Biochemist: The target is a GGDEF domain-containing protein from Ruminococcus gnavus: MANTDFMTELKNRNSYETDRQNLDAKKKWNGLTVAVIDVNNLKLVNDRLGHAVGDDCIVNAARVLQSVESQKVTAYRYGGDEFILLLENYSEPEKLLVRVKEKFAKYGDK

The starting nanobody, numbered sequentially like the target, is: EVKLVESGGGLVQPGGSLRLSCAASGRISLIRYMGWYRQTPGKQRDLVAGITSRGNTEYGDSVKGRFTISRDNTKNTVYLQMNSLKPEDTAVYYCAALVFLDGYYDPSVYWGQGTQVTVSS

A model of the two together, with the target as the first chain:
């Protein structure tokens, strides 16, 4: 509630900033990767198709990110159309991001 | 690269019914949402009805209870059943699809050519 985004159920911006501050205080920067993910052109979707459709895009993006969460990977909704993946001691961050991209590409498949 | 083909428009008297169809072809696995929008001259395009790939539906306030959107997943076609038609329903009706491109979270909106619906005695 204070730490989760109501629409997506991901951790929110406040939770990200708290988690990041805790990592900084403990100087756990080794193996840390931060990836920022945007829903491109969300304003166009909202303007042309309506806000309910835009919200659905946000929820669906959040579910893709949620599907890759683990003890080493945390997803946050940082803003209206911005998400963060925080990877702690993840051995191959680039491979995770490729997998995330593939999951987005399969979005909508039946 | 999605193509939308609309059909079913025409002239109908008040109280009548019409059924619009929108068939999607091309890279249809990327479609996340399809909807019907309508426009009269000099006005903005208004939501009539939409359906997500998960089956969630939405309706404009002025058509709730009279119009029904449905989807045939085997034909990638959405339908708009319009009952109890009124003169204010007169408009060009457009089919829209929200498409996400392969390998990117980058939405694009595709539109059909529009079909005229005229409700007049």
């Amino acid at each position: 509630m204070a730490n989760t985004d109501f629409m997506t159920e991901l951790k929110n911006r406040n939770s990200y900033e708290t988690d990041r501050q805790n990592l900084d205080a403990k100087k756990k920067w080794n193996g840390l990767t931060v990836a920022v993910i945007d829903v491109n052109n969300l304003k166009l979707v909202n303007d042309r198709l309506g806000h309910a459709v835009g919200d659905d895009c946000i929820v669906n993006a959040a579910r893709v990110l949620q599907s890759v969460e683990s003890q080493k990977v945390t997803a946050y909704r940082y803003g209206g159309d911005e998400f963060i993946l925080l990877l702690e001691n993840y051995s191959e961050p680039e491979k995770l991001l490729v997998r995330v991209k593939e999951k987005f590409a399969k979005y909508g498949d039946k | 690269e999605v193509k939308l083909v609309e059909s079913g428009g025409g002239l109908v008297q008040p109280g009548g019914s019409l059924r619009l169809s929108c068939a999607a072809s091309g890279r249809i696995s990327l479609i996340r949402y399809m909807g019907w929008y309508r426009q009269t001259p000099g006005k903005q395009r208004d939501l009539v009805a939409g359906i997500t790939s998960r089956g969630n539906t939405e309706y404009g306030d002025s058509v709730k209870g009279r119009f029904t959107i449905s989807r045939d997943n085997t034909k990638n076609t959405v339908y708009l059943q319009m009952n109890s038609l009124k003169p204010e329903d007169t408009a060009v009706y457009y089919c829209a699809a929200l498409v996400f491109l392969d390998g990117y979270y980058d939405p694009s909106v595709y539109w059909g050519q529009g079909t005229q619906v005229t409700v007049s005695s």

Structural biologist: All structures and binding outcomes here are predictions, with no measurements behind them.

Biochemist: What does Y104→F in the binder's CDR3 do?

Structural biologist: It is predicted to be harmless but no improvement, and is not kept. The phenylalanine lies against target A61 and F104, whereas the starting design cannot be placed reliably.

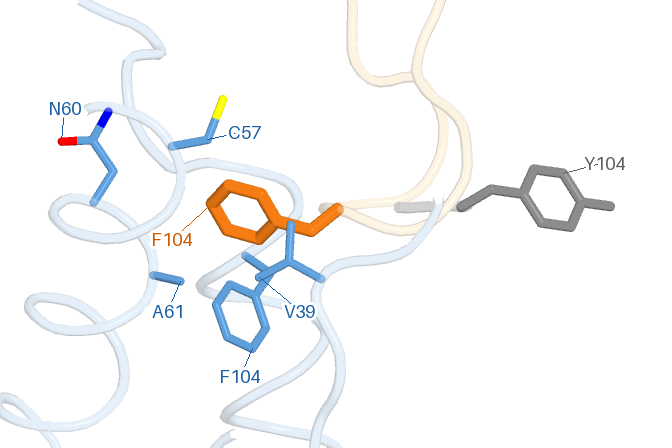
Y104→F near target A61 and F104, with the old binder overlaid on the new pose (old side chain gray, new orange, target blue). Dashes in these pictures mark polar contacts in a single prediction; the text counts only contacts that most of the models share.

Biochemist: And Y33→L in CDR1?

Structural biologist: The calculation disfavors it. Neither version has a dependable pose, so contacts cannot say why.

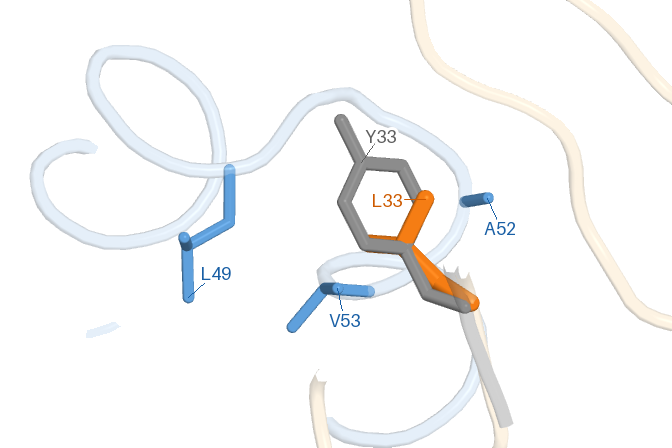
Y33→L, overlaid near target L49, A52 and V53.

Biochemist: What about R32→K in CDR1 with D102→L in CDR3?

Structural biologist: Predicted affinity falls, so the starting design stays. Placement is again too uncertain to explain the result.

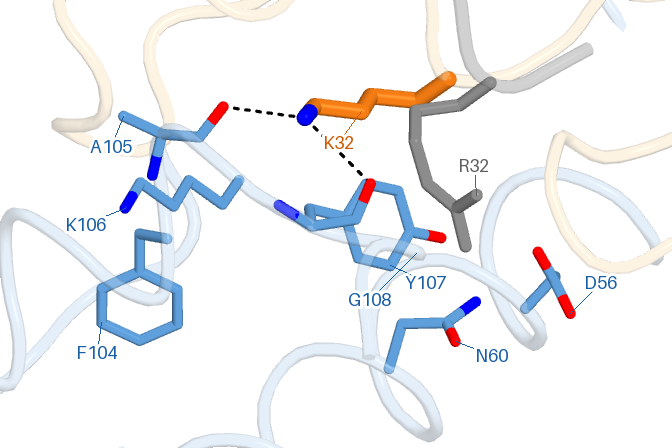
R32→K near target D56, N60 and Y107.

Biochemist: How about E58→L in CDR2 with Y105→F in CDR3?

Structural biologist: This variant is favored by the calculation and becomes the current lead. A defined pose emerges, with binder L58 against target A52 and binder F105 grazing target D38. Both substitutions remove polar groups, which may ease burial, but neither can be credited alone.

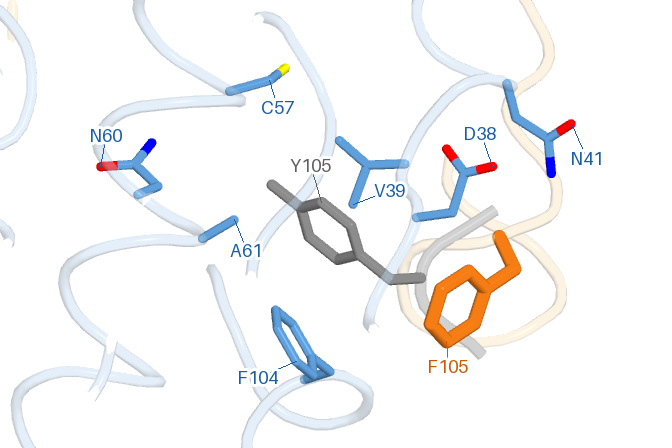
Y105→F near target D38, V39 and N41.

Biochemist: What if L30→R in CDR1 joins Y104→F and D106→N in CDR3?

Structural biologist: Predicted affinity rises, and all three carry forward. Without its hydroxyl, binder residue 104 loses a hydrogen bond to the target's C57 backbone and moves toward target V100 and K101. Binder R30 only brushes target A105, and N106, like the aspartate, skims target N41. These contacts single out no cause, and Y104→F alone was neutral earlier.

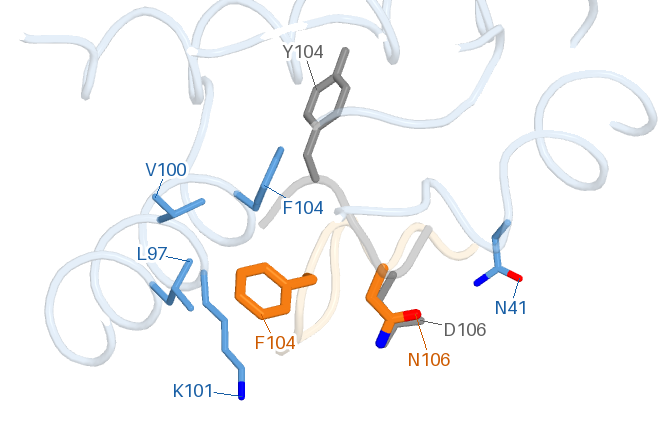
Y104→F and D106→N, overlaid near target N41, V100 and K101.

Biochemist: And P107→Y in CDR3?

Structural biologist: It is predicted to improve binding and is kept. Proline touched target N41 and V45. Tyrosine retains V45, reaches target C57 and F104, and hydrogen-bonds to N41 through its backbone. The larger ring and freed backbone amide may both contribute, although binder F100 and F105 lose contact with C57.

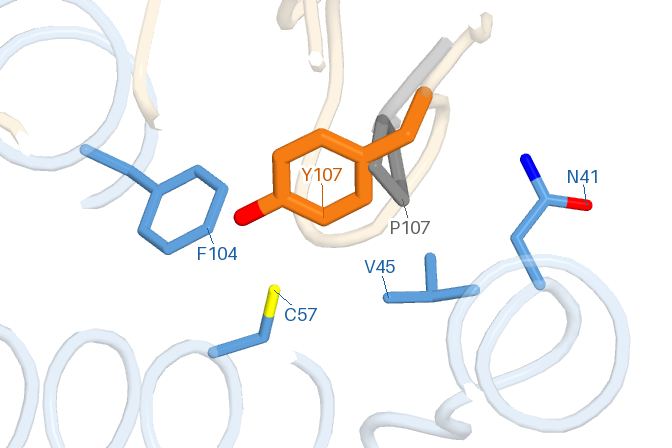
P107→Y among target N41, V45, C57 and F104.

Biochemist: What about Y33→I with A96→I and V109→L in CDR3?

Structural biologist: The set is predicted to be very damaging. In the current lead, binder Y33, V109 and, marginally, A96 all meet L49 on a target helix. The variant has no reliable pose, perhaps because reshaping all three spoils that fit.

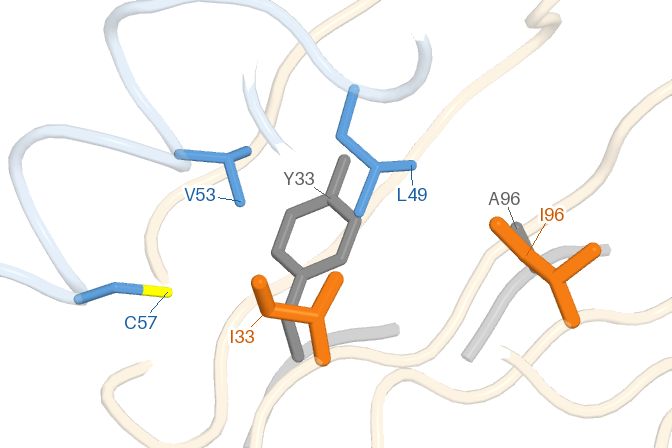
Y33→I and A96→I near target L49, V53 and C57.

Biochemist: And Y33→M with R54→K in CDR2?

Structural biologist: Predicted affinity falls sharply. Methionine keeps target V53 but loses L49, while lysine stays beside target Y107 without arginine's hydrogen bond. Either loss could matter, and new hydrogen bonds elsewhere do not appear to compensate.

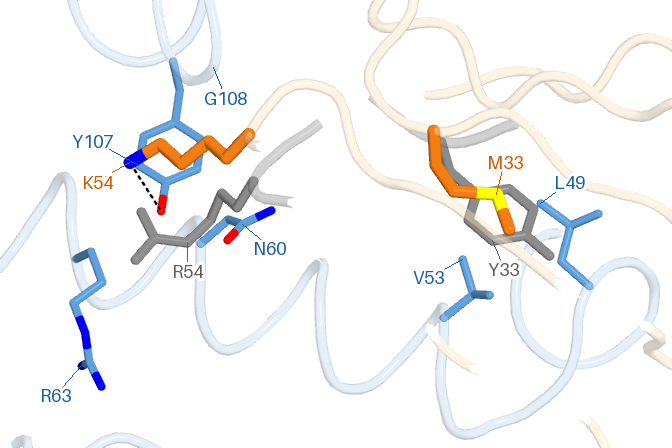
R54→K and Y33→M near target L49, V53 and Y107.

Biochemist: What does N56→R in CDR2 do?

Structural biologist: It is predicted to be tolerated, without gain, so the current lead stands. A glancing contact with target D56 becomes a salt bridge, whose benefit may be offset by the cost of stripping water from the charges.

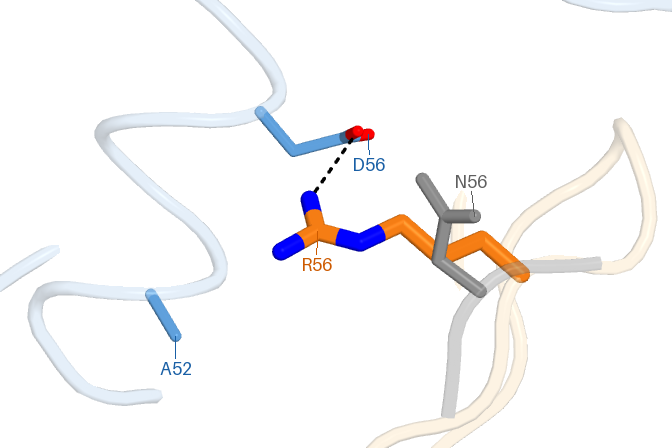
N56→R beside target A52 and D56.

Biochemist: What about the reversal F105→Y?

Structural biologist: It is predicted to impair binding. The ring keeps target V39 and A61 but trades target F83 for F104, and hydrogen bonds form to the target's N40 and A61 backbones. Burying a hydroxyl among these nonpolar side chains may cost more than the bonds return.

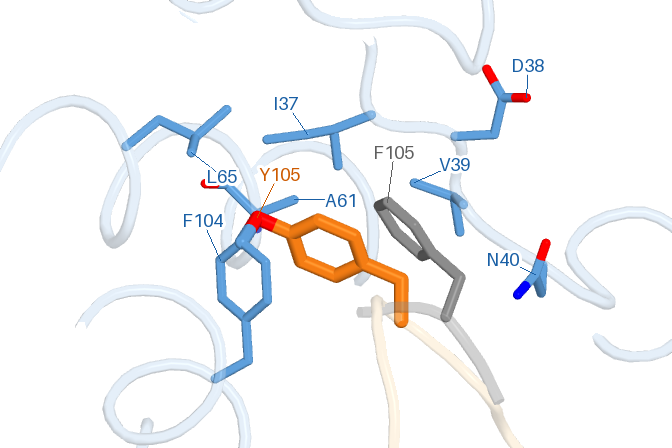
F105→Y among target V39, N40, A61 and F104.

Biochemist: And F104→E with Y107→F?

Structural biologist: The pair is predicted to be harmful. Glutamate gains a backbone hydrogen bond to target N40 but abandons target I37, V100 and K101, and neighboring binder F105 loses its packing. Binder residue 107 keeps most of its contacts, so charge at a hydrophobic patch is the likelier cause.

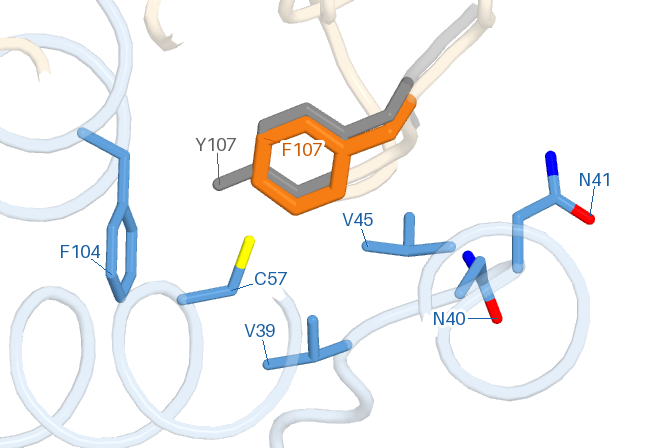
Y107→F near target V39, N41, V45 and C57.

Biochemist: How does G103→S in CDR3 fare?

Structural biologist: The calculation disfavors it. A faint contact with target F104 gives way to one with K101, and binder F105 loses target F83. Glycine may permit a loop shape that serine resists.

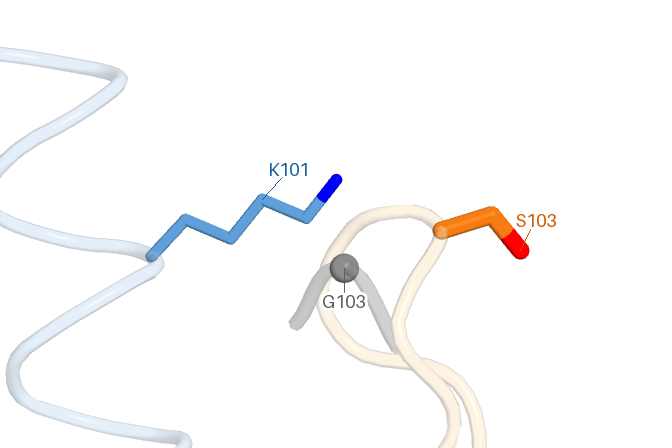
G103→S beside target K101.

Biochemist: And F104→W?

Structural biologist: Predicted affinity is about unchanged, so phenylalanine stays. Tryptophan keeps target I37, V100 and K101 and adds target L97 and F104, plus a backbone hydrogen bond to N40. There seems to be room for a bigger ring, but no reward.

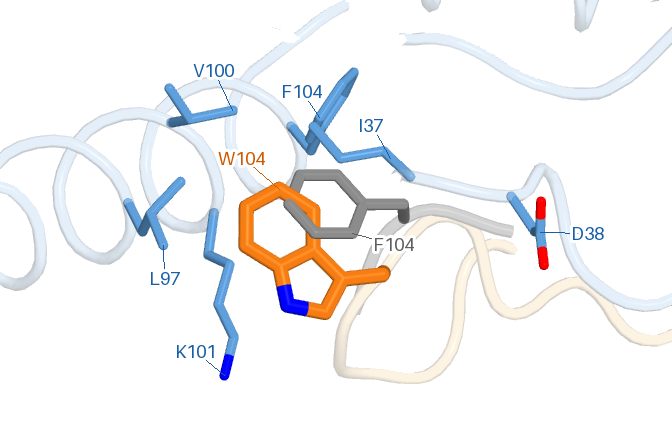
F104→W among target I37, L97, V100 and K101.

Biochemist: What about D102→G with Y107→P?

Structural biologist: Together they are predicted to be advantageous, and this becomes the current lead. Glycine just grazes target A105, where aspartate had no stable partner, and proline keeps only target V45. Elsewhere, binder R32 loses hydrogen bonds to the target backbone, while binder R30 gains a salt bridge with target D109. Since tyrosine beat proline earlier, glycine may be letting the loop resettle, though no variant isolates it.

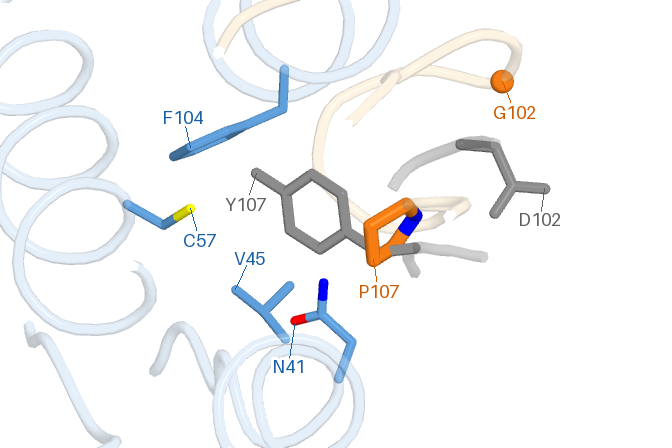
Y107→P and D102→G with target N41, V45, C57 and F104.

Biochemist: And R30→L with R32→Y?

Structural biologist: Predicted affinity falls. Leucine cannot keep the salt bridge to target D109, which may outweigh the tyrosine's new hydrogen bonds to target D56 and N60.

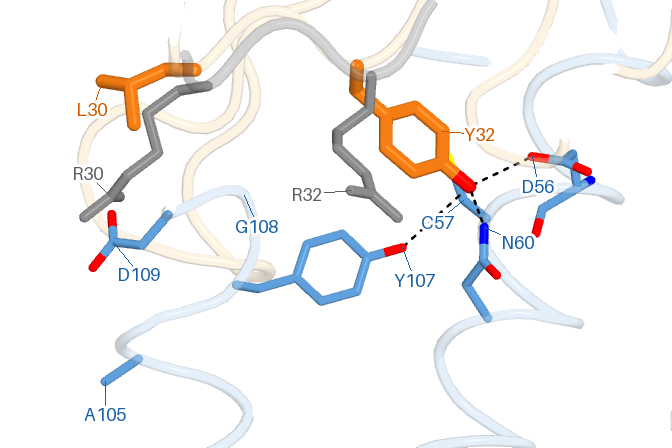
R32→Y and R30→L near target D56, N60 and D109.

Biochemist: What happens with Y33→Q, R54→Y and F104→W?

Structural biologist: The calculation strongly disfavors them. Glutamine loses target L49, the pose shifts, and binder R30's salt bridge breaks, although the new tyrosine hydrogen-bonds to the target's G108 backbone. Tryptophan was tolerated earlier, but here it gives up phenylalanine's backbone hydrogen bonds to target N41 and F104, so it may share the blame.

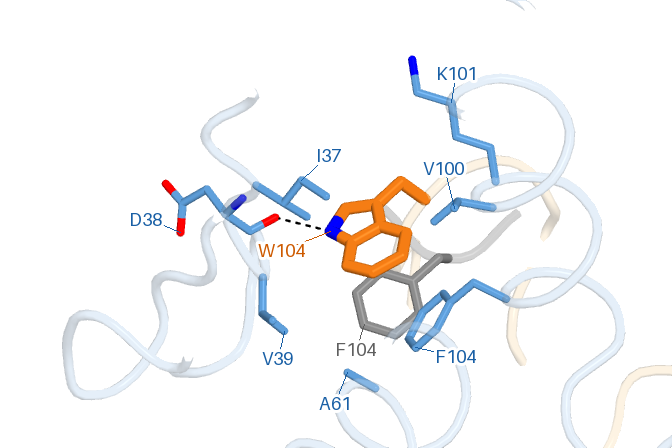
F104→W, overlaid near target I37, A61, V100 and F104.

Biochemist: And R30→Y, G103→V and P107→F?

Structural biologist: They are predicted to impair binding severely. Phenylalanine adds target V39 and C57, but the pose shifts, tyrosine forfeits the bridge to target D109, and valine finds no lasting partner. The lost charge and a stiffer loop could both contribute.

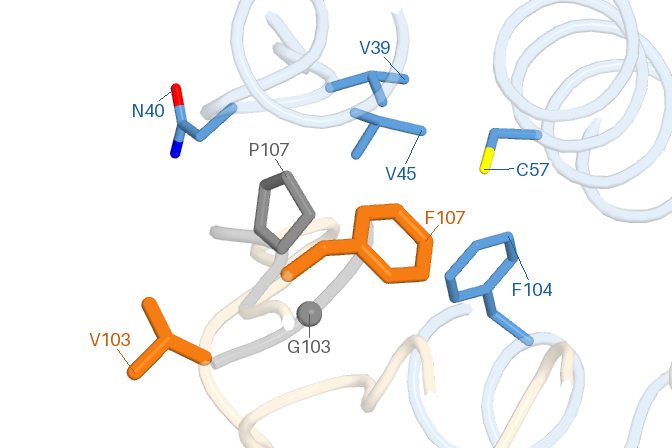
P107→F and G103→V, overlaid near target V39, V45 and C57.

Biochemist: Which design comes out best overall?

Structural biologist: The one carrying L30→R, E58→L, D102→G, Y104→F, Y105→F and D106→N, with predicted affinity far above the start: EVKLVESGGGLVQPGGSLRLSCAASGRISRIRYMGWYRQTPGKQRDLVAGITSRGNTLYGDSVKGRFTISRDNTKNTVYLQMNSLKPEDTAVYYCAALVFLGGFFNPSVYWGQGTQVTVSS

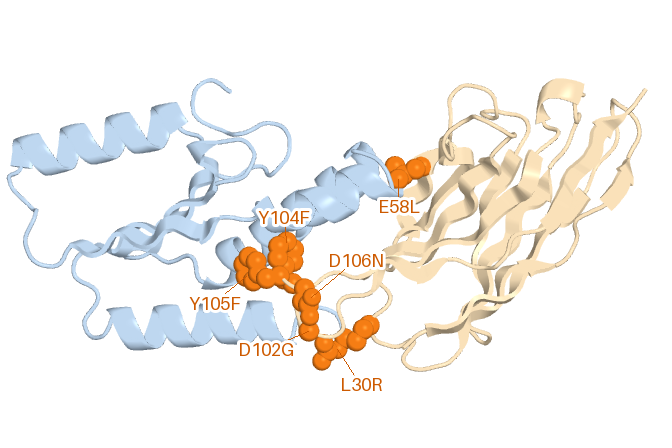
The final complex, with the target pale blue, the binder pale orange and side chains that differ from the start as orange spheres.

Biochemist: So what does this target want from a binder?

Structural biologist: The predictions favor hydrophobic rings at binder 104 and 105, against the target's V39 and F104, with binder 104 also reaching target L42, C57 and A61. They favor covering target L49 with binder Y33, L98, V109 and framework Y37 and W111, with binder L58 on nearby target A52. They also favor arginine at binder 30, paired with target D109, and glycines at binder 102 and 103, though support for positions 30, 58 and 102 comes only from combined substitutions. Binder 107 covers target V45 as proline or tyrosine, depending on the surrounding loop.

On the binder, the predictions argue against a hydroxyl at 105, a side chain at 103 and probably a charge at 104. Every variant replacing Y33 is disfavored too. An extra hydrogen bond or salt bridge does not by itself raise predicted affinity.